The target is the ribosomal subunit interface protein from Bacteria candidate phyla.

Target sequence: MEKNITLKEVTITPTRRERIEKKIDKLEKFFDNIISVNVLLEKDNTRYIAEIRTHLGHKTITAKKQAYNLSAAIDNVYKKIKREISEYKTRIRKK

Starting nanobody, numbered sequentially along the chain: QVQLQESGGGLVQAGGSLRLSCTYSGQRFRPNYVGWFRQAPGKERETVATIDIDYGTTQYADAVKGRFTISRDNAKDTVYLEMNSLKPEDTAVYYCASAGWLSRRRRFTNWGQGTQVTVSS

A model of the two together, with the target as the first chain:
Amino acid sequence: MEKNITLKEVTITPTRRERIEKKIDKLEKFFDNIISVNVLLEKDNTRYIAEIRTHLGHKTITAKKQAYNLSAAIDNVYKKIKREISEYKTRIRKK
Amino acid sequence: QVQLQESGGGLVQAGGSLRLSCTYSGQRFRPNYVGWFRQAPGKERETVATIDIDYGTTQYADAVKGRFTISRDNAKDTVYLEMNSLKPEDTAVYYCASAGWLSRRRRFTNWGQGTQVTVSS
């Protein structure tokens, strides 16, 4: 699984970045065959925007959430992307 | 997927200098690490230098310490290798490569096509 984090108008410590990376790495424990995960963290005025894009071969799934707190934006987008991957994987298994 | 383009290779006299460039512009998602690697004919590819794109932390192979400098310009989506005091043994194809985050080893998965550096006596 290839993975990166892009920071736009957001500054975080290396320790906090490592915690975020470990959280995103958990997607590999729940789902097989994730080719790549790209994370974008952005601050727009008073809000934080978190986006996760996952590449699953022939399918790309993107989730985006915002909140006034960076941790909340990350938690919300993680929950959303995990649910969407799960729903997609269930759908393709049922045929 | 990040795409990388090297430039700046060429022929130079021993003791001379060259500056290599590696551009990944046009990408929405930046790599977390970029490295320079080299491969001489009949030899295995070896690491030359790496840089953390966000924090600027660098690592160098022993053979190039004090002579080569890796740097980045995030505004231009570009990483440089400044090569000084060049020796004939620095002759190789130089590759740029990128990686995301990794736990113990940086695994460089995206590679440029390479640029030839030739150092004559």
């Amino acid at each position: 699984m290839e993975k990166n984090i892009t920071l736009k108008e957001v500054t975080i410590t290396p320790t906090r970045r490592e915690r975020i990376e470990k959280k995103i790495d958990k997607l590999e424990k729940f789902f097989d065959n994730i080719i790549s995960v790209n994370v974008l963290l952005e601050k727009d005025n008073t809000r934080y925007i978190a986006e996760i894009r996952t590449h699953l071969g022939h399918k790309t799934i993107t989730a985006k959430k915002q909140a006034y707190n960076l941790s909340a934006a990350i938690d919300n987008v993680y929950k959303k992307i995990k649910r969407e991957i799960s729903e997609y994987k269930t759908r393709i298994r049922k045929k | 997927q990040v795409q990388l383009q090297e430039s700046g290779g060429g022929l130079v006299q021993a003791g001379g200098s060259l500056r290599l460039s590696c551009t990944y512009s046009g990408q929405r998602f930046r790599p977390n690490y970029v490295g320079w690697f080299r491969q001489a004919p009949g030899k295995e590819r070896e690491t030359v230098a790496t840089i953390d794109i966000d924090y600027g932390t660098t690592q160098y192979a022993d053979a190039v310490k004090g002579r080569f400098t890796i740097s980045r310009d995030n505004a231009k989506d570009t990483v440089y290798l400044e090569m000084n005091s060049l020796k004939p043994e620095d002759t190789a194809v130089y590759y740029c490569a990128s990686a995301g985050w990794l736990s113990r080893r940086r695994r460089f998965t995206n590679w440029g096509q390479g640029t030839q550096v030739t150092v004559s006596s």

None of these binders has been made or tested, and every structure and binding effect is a computed prediction.

## Trial 1: Positions 29 and 30

The binding call for F to L at position 29 with R to H at position 30, both in the binder's CDR1, is essentially no predicted change. In the starting design, F29 rests against target N38, V39, L40 and R53, while R30 hydrogen-bonds with target N4, T6 and L7. The variant has no reliable pose, so contacts cannot explain the tie. The starting design remains the reference, our running best.

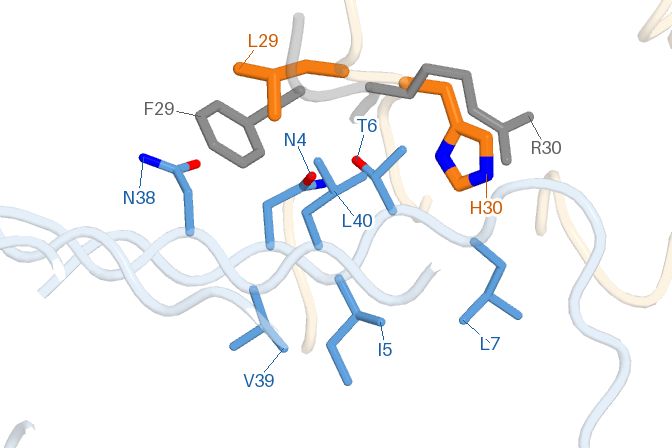
F to L at position 29 and R to H at position 30 near target T6, N38 and L40, with old side chains gray, new ones orange and target residues blue. Each close-up shows one of several predicted models, with close polar atoms joined by dashes; the description keeps to bonds found in a majority of the models.

## Trial 2: Positions 29 and 31

Compared with the reference, F to P at position 29 with P to E at position 31 produces looser predicted binding. Binder P31 only grazes target N4, and the new pose is uncertain. Moving a proline may reshape CDR1, and losing the aromatic ring may cost packing, but we cannot separate these effects.

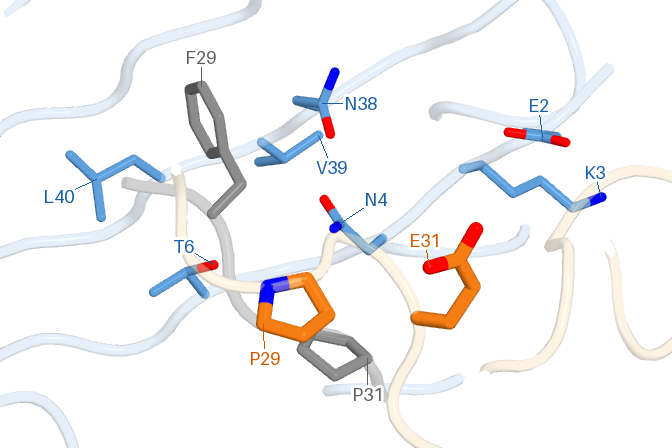
F to P at position 29 and P to E at position 31, overlaid on the earlier pose near target N4 and N38.

## Trial 3: Positions 54 and 100

For D to H at position 54 with G to T at position 100, the model reports impaired binding. In CDR2, D54 touches target L7 and forms a salt bridge with target R17; in CDR3, G100 skims target K3 and N4. Lost charge pairing or crowding could be responsible, though we have no dependable pose to check.

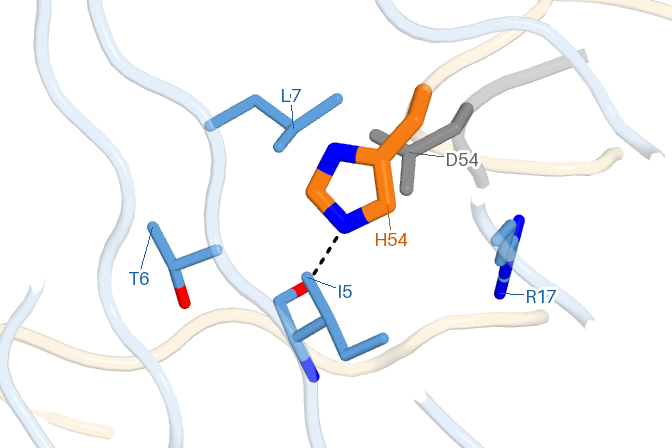
D to H at position 54, beside target L7 and R17.

## Trial 4: Position 55

Under Y to R at position 55, predicted affinity moves downward. Binder Y55 lies against target P14 and R17 and hydrogen-bonds to the backbone of target I12. The arginine cannot be placed confidently, but a positive charge beside R17 is plausibly a poor replacement for a ring.

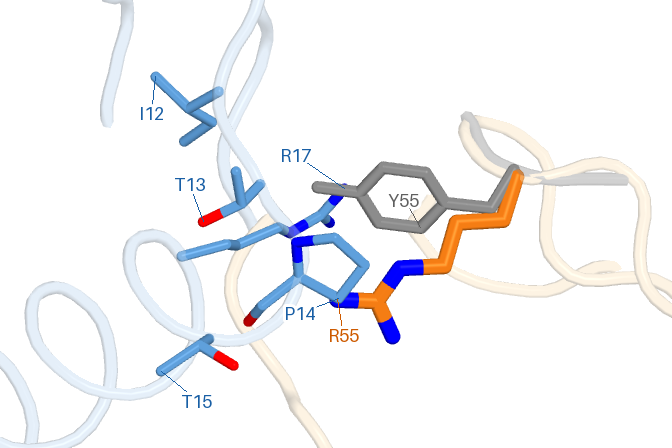
Y to R at position 55, overlaid on the earlier pose near target I12, P14 and R17.

## Trial 5: Positions 29 and 100

According to the structural model, F to N at position 29 with G to Q at position 100 decreases binding. The pair removes the ring from the target's L40 patch and adds bulk near target K3 and N4. With the pose unresolved, either could be the cause.

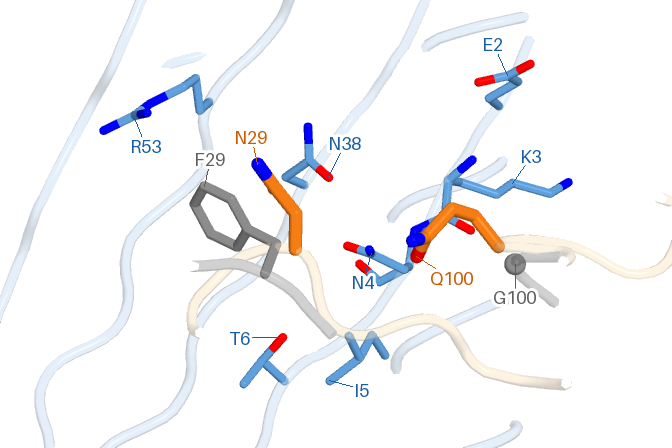
F to N at position 29 and G to Q at position 100, overlaid on the earlier pose near target K3, N4 and N38.

## Trial 6: Positions 32 and 101

Let's talk about N to D at position 32 with W to H at position 101, which is predicted to hurt binding. Binder N32 hydrogen-bonds to the backbone of target I5. Binder W101 pairs backbones with target K3, covers N4, I5, E21 and I24, and hydrogen-bonds to D25. No clear pose emerges, but aspartate lacks asparagine's side-chain donor, and histidine offers less surface than tryptophan.

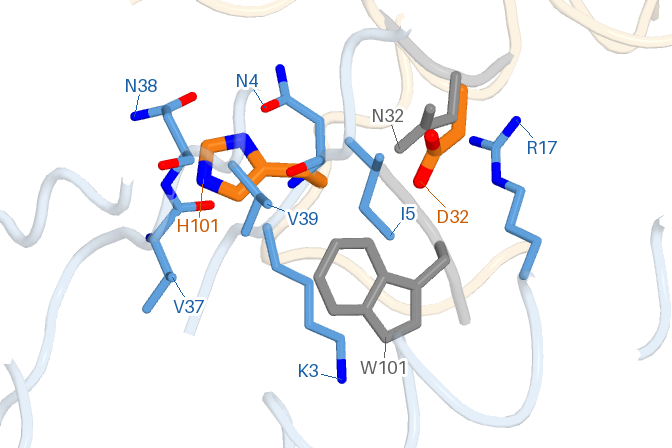
N to D at position 32 and W to H at position 101, overlaid on the earlier pose near target K3, N4 and I5.

## Trial 7: Position 30

The predicted verdict on R to K at position 30 is a gain. Binder K30 keeps the backbone hydrogen bond to target T6 and packs against that residue, while arginine's bonds to N4 and L7 disappear. Perhaps the slimmer side chain fits this strand better, though the contacts alone don't explain the gain. This becomes the reference.

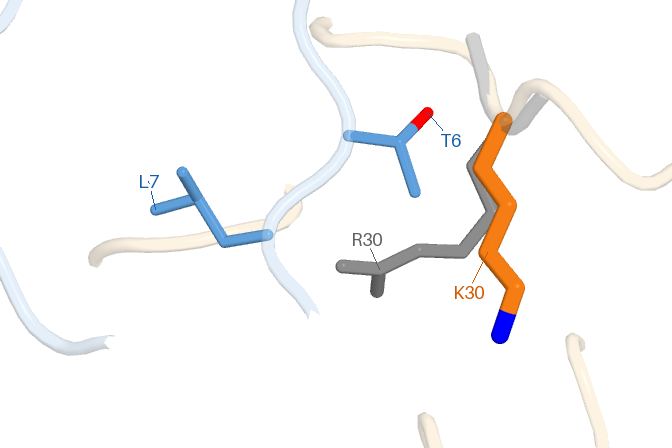
R to K at position 30, beside target T6 and L7.

## Trial 8: Position 55

Set against the new reference, Y to K at position 55 gives much looser predicted binding. Here the tyrosine hydrogen-bonds to the backbone of target I12 and T13 and leans on T13, P14 and R17. Lysine's placement is uncertain, but like arginine it trades a ring for positive charge near R17.

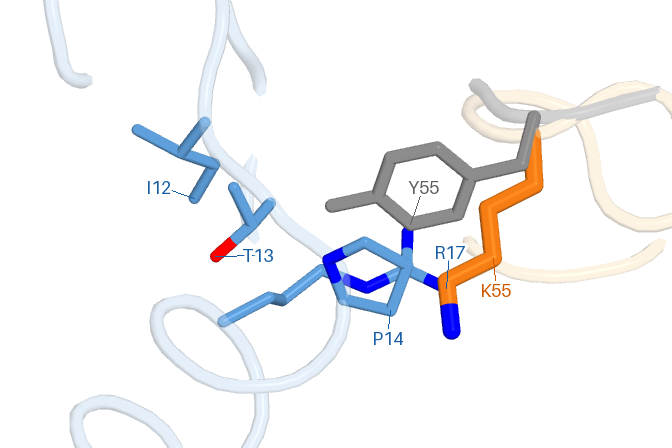
Y to K at position 55, overlaid on the earlier pose near target T13, P14 and R17.

## Trial 9: Positions 32 and 103

With N to V at position 32 and S to K at position 103, the model reports severely impaired binding. Valine's side chain cannot reproduce N32's hydrogen bond to target I5, while S103 in CDR3 has no lasting target contact to lose. That makes position 32 the likelier cause, though we have neither a trustworthy pose nor a single substitution to confirm it.

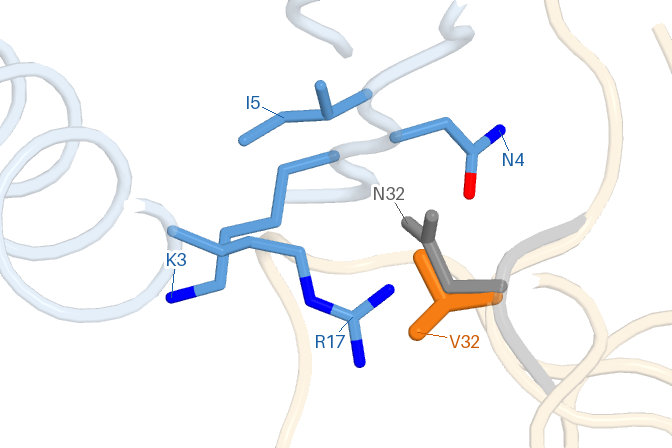
N to V at position 32, overlaid on the earlier pose near target N4 and I5.

## Trial 10: Positions 54 and 55

Under D to L at position 54 with Y to F at position 55, predicted affinity rises sharply. Binder L54 gives up the salt bridge to target R17 and nestles against I5, L7 and R17. Binder F55 loses the hydrogen bonds to the target's loop but stays on P14 and R17.

Elsewhere, binder N32 gains a backbone hydrogen bond to target N4 and packing with N4 and I5, while binder F29 leaves target V39 and binder T109 loses its hydrogen bond to target E2. Burying nonpolar surface seems to outweigh the lost polar bonds. The credit belongs to the pair, which we carry forward.

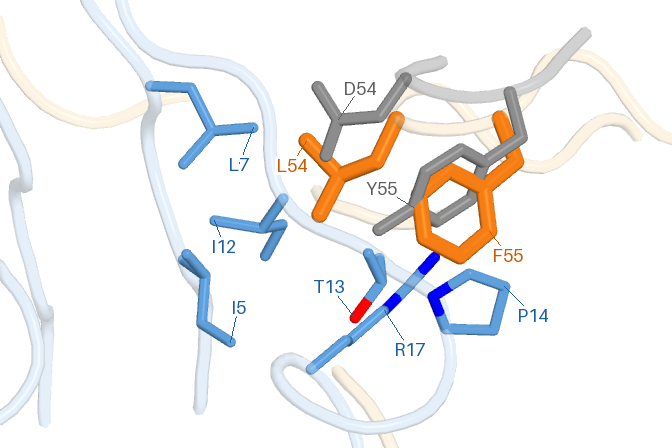
D to L at position 54 and Y to F at position 55, beside target I5, L7, P14 and R17.

## Trial 11: Position 29

In the model, F to V at position 29 greatly decreases binding. Binder F29 spans target N38, L40 and R53. Short, branched valine probably cannot reach across that surface, although its pose is unsettled.

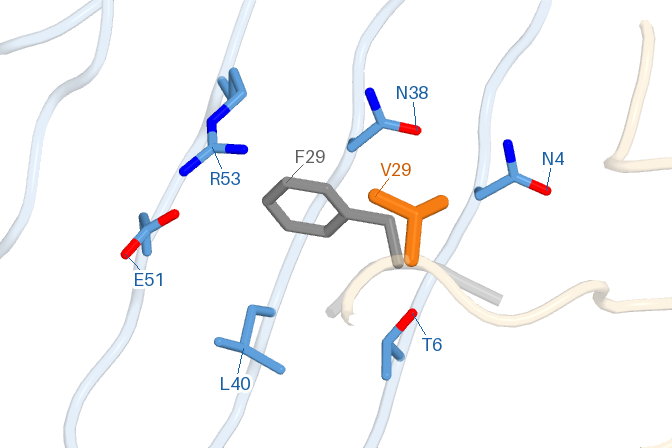
F to V at position 29, near target N38, L40 and R53.

## Trial 12: Positions 102 and 105

Now consider L to R at position 102 with R to G at position 105, which is predicted to help binding greatly. Where L102 only brushes target K3, R102 lies against target M1 and E2 and forms a salt bridge with E2. Binder S103 and T109 also gain hydrogen bonds, to target E28 and E2 respectively.

Position 105 has no persistent target contact before or after. The salt bridge is an appealing explanation, but glycine may also let CDR3 settle differently. Both substitutions enter the reference.

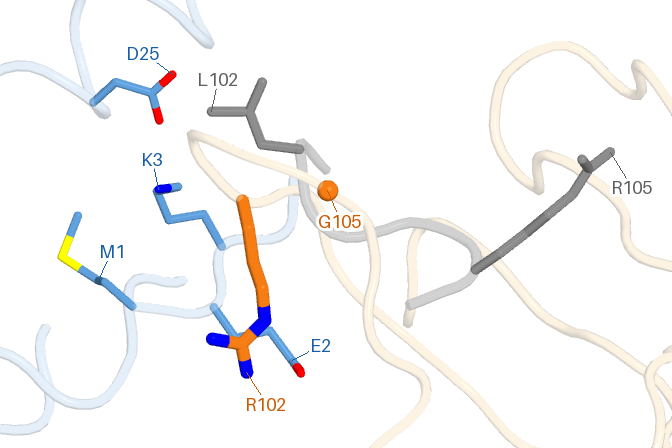
L to R at position 102 and R to G at position 105, with target M1, E2 and K3.

## Trial 13: Positions 53 and 54

The call for I to N at position 53 with L to N at position 54 is a large predicted loss. Binder position 53 stays off the interface. Binder N54 hydrogen-bonds to target R17 and the I5 backbone and still touches L7 and R17, but leucine's packing on I5 is gone. The polar bonds apparently do not compensate.

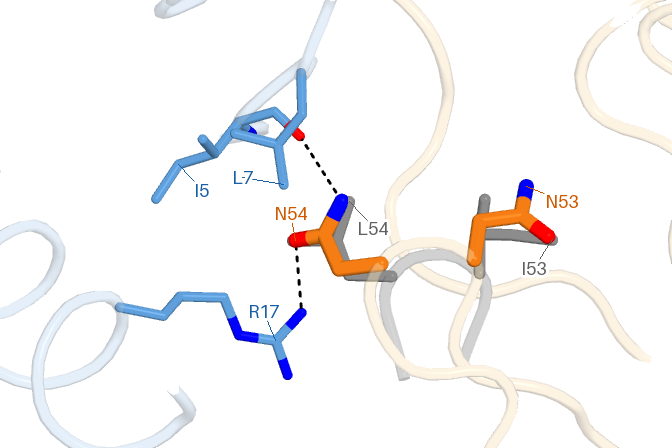
I to N at position 53 and L to N at position 54, with target I5, L7 and R17.

## Trial 14: Position 54

Relative to the reference, L to N at position 54 alone produces far looser predicted binding. Binder N54 bonds to the backbone of target I5 and packs only against L7. As in the previous trial, binder F29 gains contact with target V39, and binder F55 with I12 and T13, without rescuing it. This substitution suffices for a large loss, suggesting that the pocket prefers a nonpolar occupant.

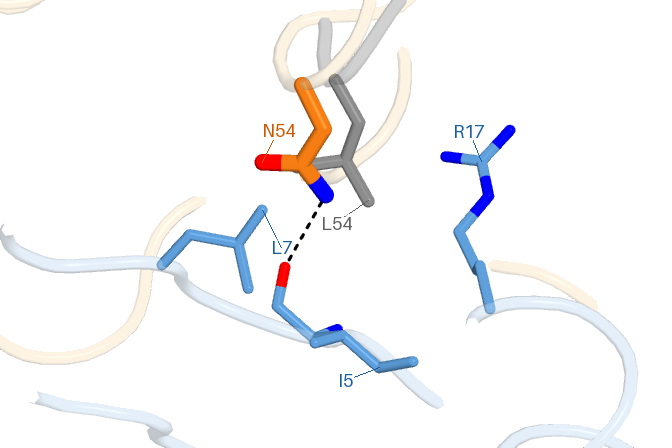
L to N at position 54, beside target I5, L7 and R17.

## Trial 15: Position 29

For F to S at position 29, the model reports strongly impaired binding. Binder S29 touches and hydrogen-bonds to target N38 but no longer reaches L40 or R53. A hydrogen bond seems a poor exchange for the ring's coverage.

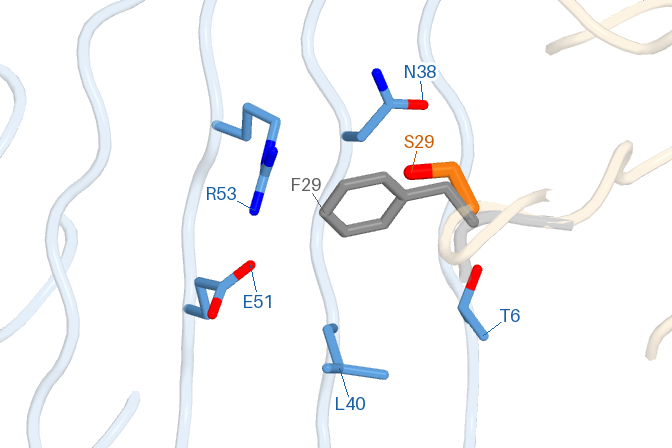
F to S at position 29, near target N38, L40 and R53.

## Trial 16: Positions 32 and 103

Under N to Q at position 32 with S to T at position 103, predicted affinity falls steeply. Binder N32 fits against target N4 and I5, hydrogen-bonding with both, and binder S103 bonds to target E28. Glutamine's extra length might misplace the amide, but the pose is unreliable and threonine could contribute.

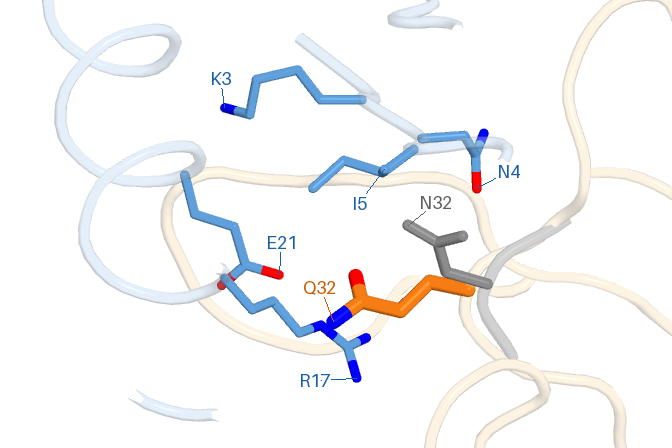
N to Q at position 32, overlaid on the earlier pose near target N4 and I5.

## Trial 17: Positions 103 and 109

According to the model, S to L at position 103 with T to S at position 109 leaves binding about the same. Binder L103 trades the hydrogen bond to target E28 for packing against D25 and E28, and binder S109 preserves the bond to target E2. Both positions look tolerant, unless their effects cancel. The reference stays.

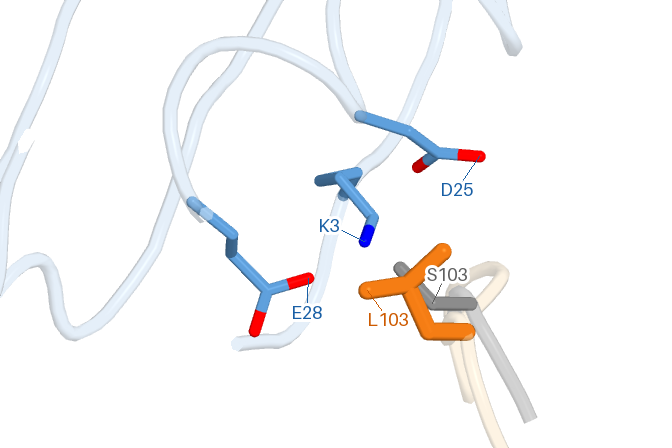
S to L at position 103, near target D25 and E28.

## Trial 18: Position 29

Let's look at F to M at position 29, which is predicted to hurt binding. Binder M29 touches the same target residues as phenylalanine, N38, L40 and R53, and binder R28 even loses its like-charge approach to target K64. These contacts don't explain the loss; perhaps a flexible chain packs less well than a flat ring.

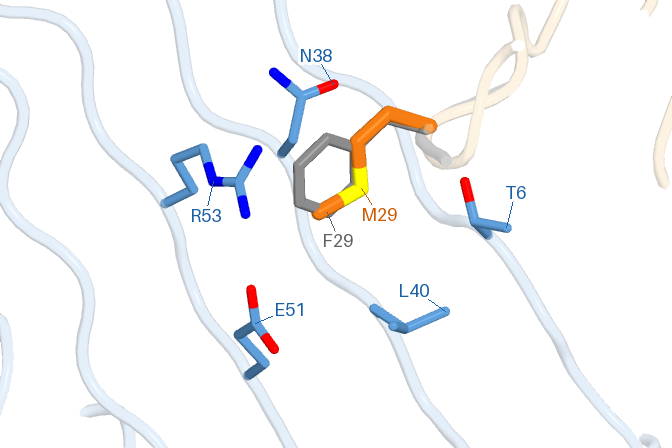
F to M at position 29, near target N38, L40 and R53.

## What the predictions favor

The best design comes from trial 12. It carries K30, L54, F55, R102 and G105, has a confidently modelled interface, and is predicted to bind far better than the start.

Final sequence: QVQLQESGGGLVQAGGSLRLSCTYSGQRFKPNYVGWFRQAPGKERETVATIDILFGTTQYADAVKGRFTISRDNAKDTVYLEMNSLKPEDTAVYYCASAGWRSRGRRFTNWGQGTQVTVSS

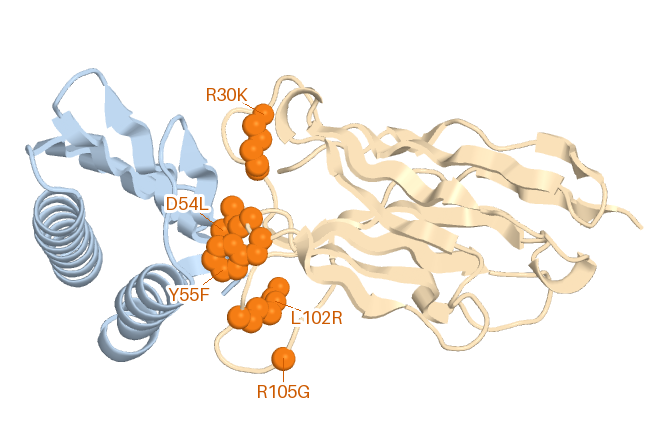
The final complex, with the target pale blue, the binder pale orange and side chains that differ from the start as orange spheres.

The predictions favor a binder that hydrogen-bonds along the target's N-terminal strand and packs on either side. Binder K30, N32 and W101 hold that strand from K3 to T6, with W101 also reaching the helix. Keep N32 and W101, though they were only ever changed alongside other residues.

For packing, the models prefer phenylalanine at binder position 29 over target N38, L40 and R53, leucine at 54 against I5, L7 and R17, and an aromatic ring at 55 on P14 and R17. Charge pairs complete the interface: binder R28 with target E51, binder D52 with target R17, and binder R102, introduced together with G105, with target E2. Binder positions 103 and 109 appear more forgiving.

The predictions argue against small side chains at binder position 29, asparagine at 54 and positive charge at 55. On this target, an added hydrogen bond is not expected to make up for losing well-fitted nonpolar packing.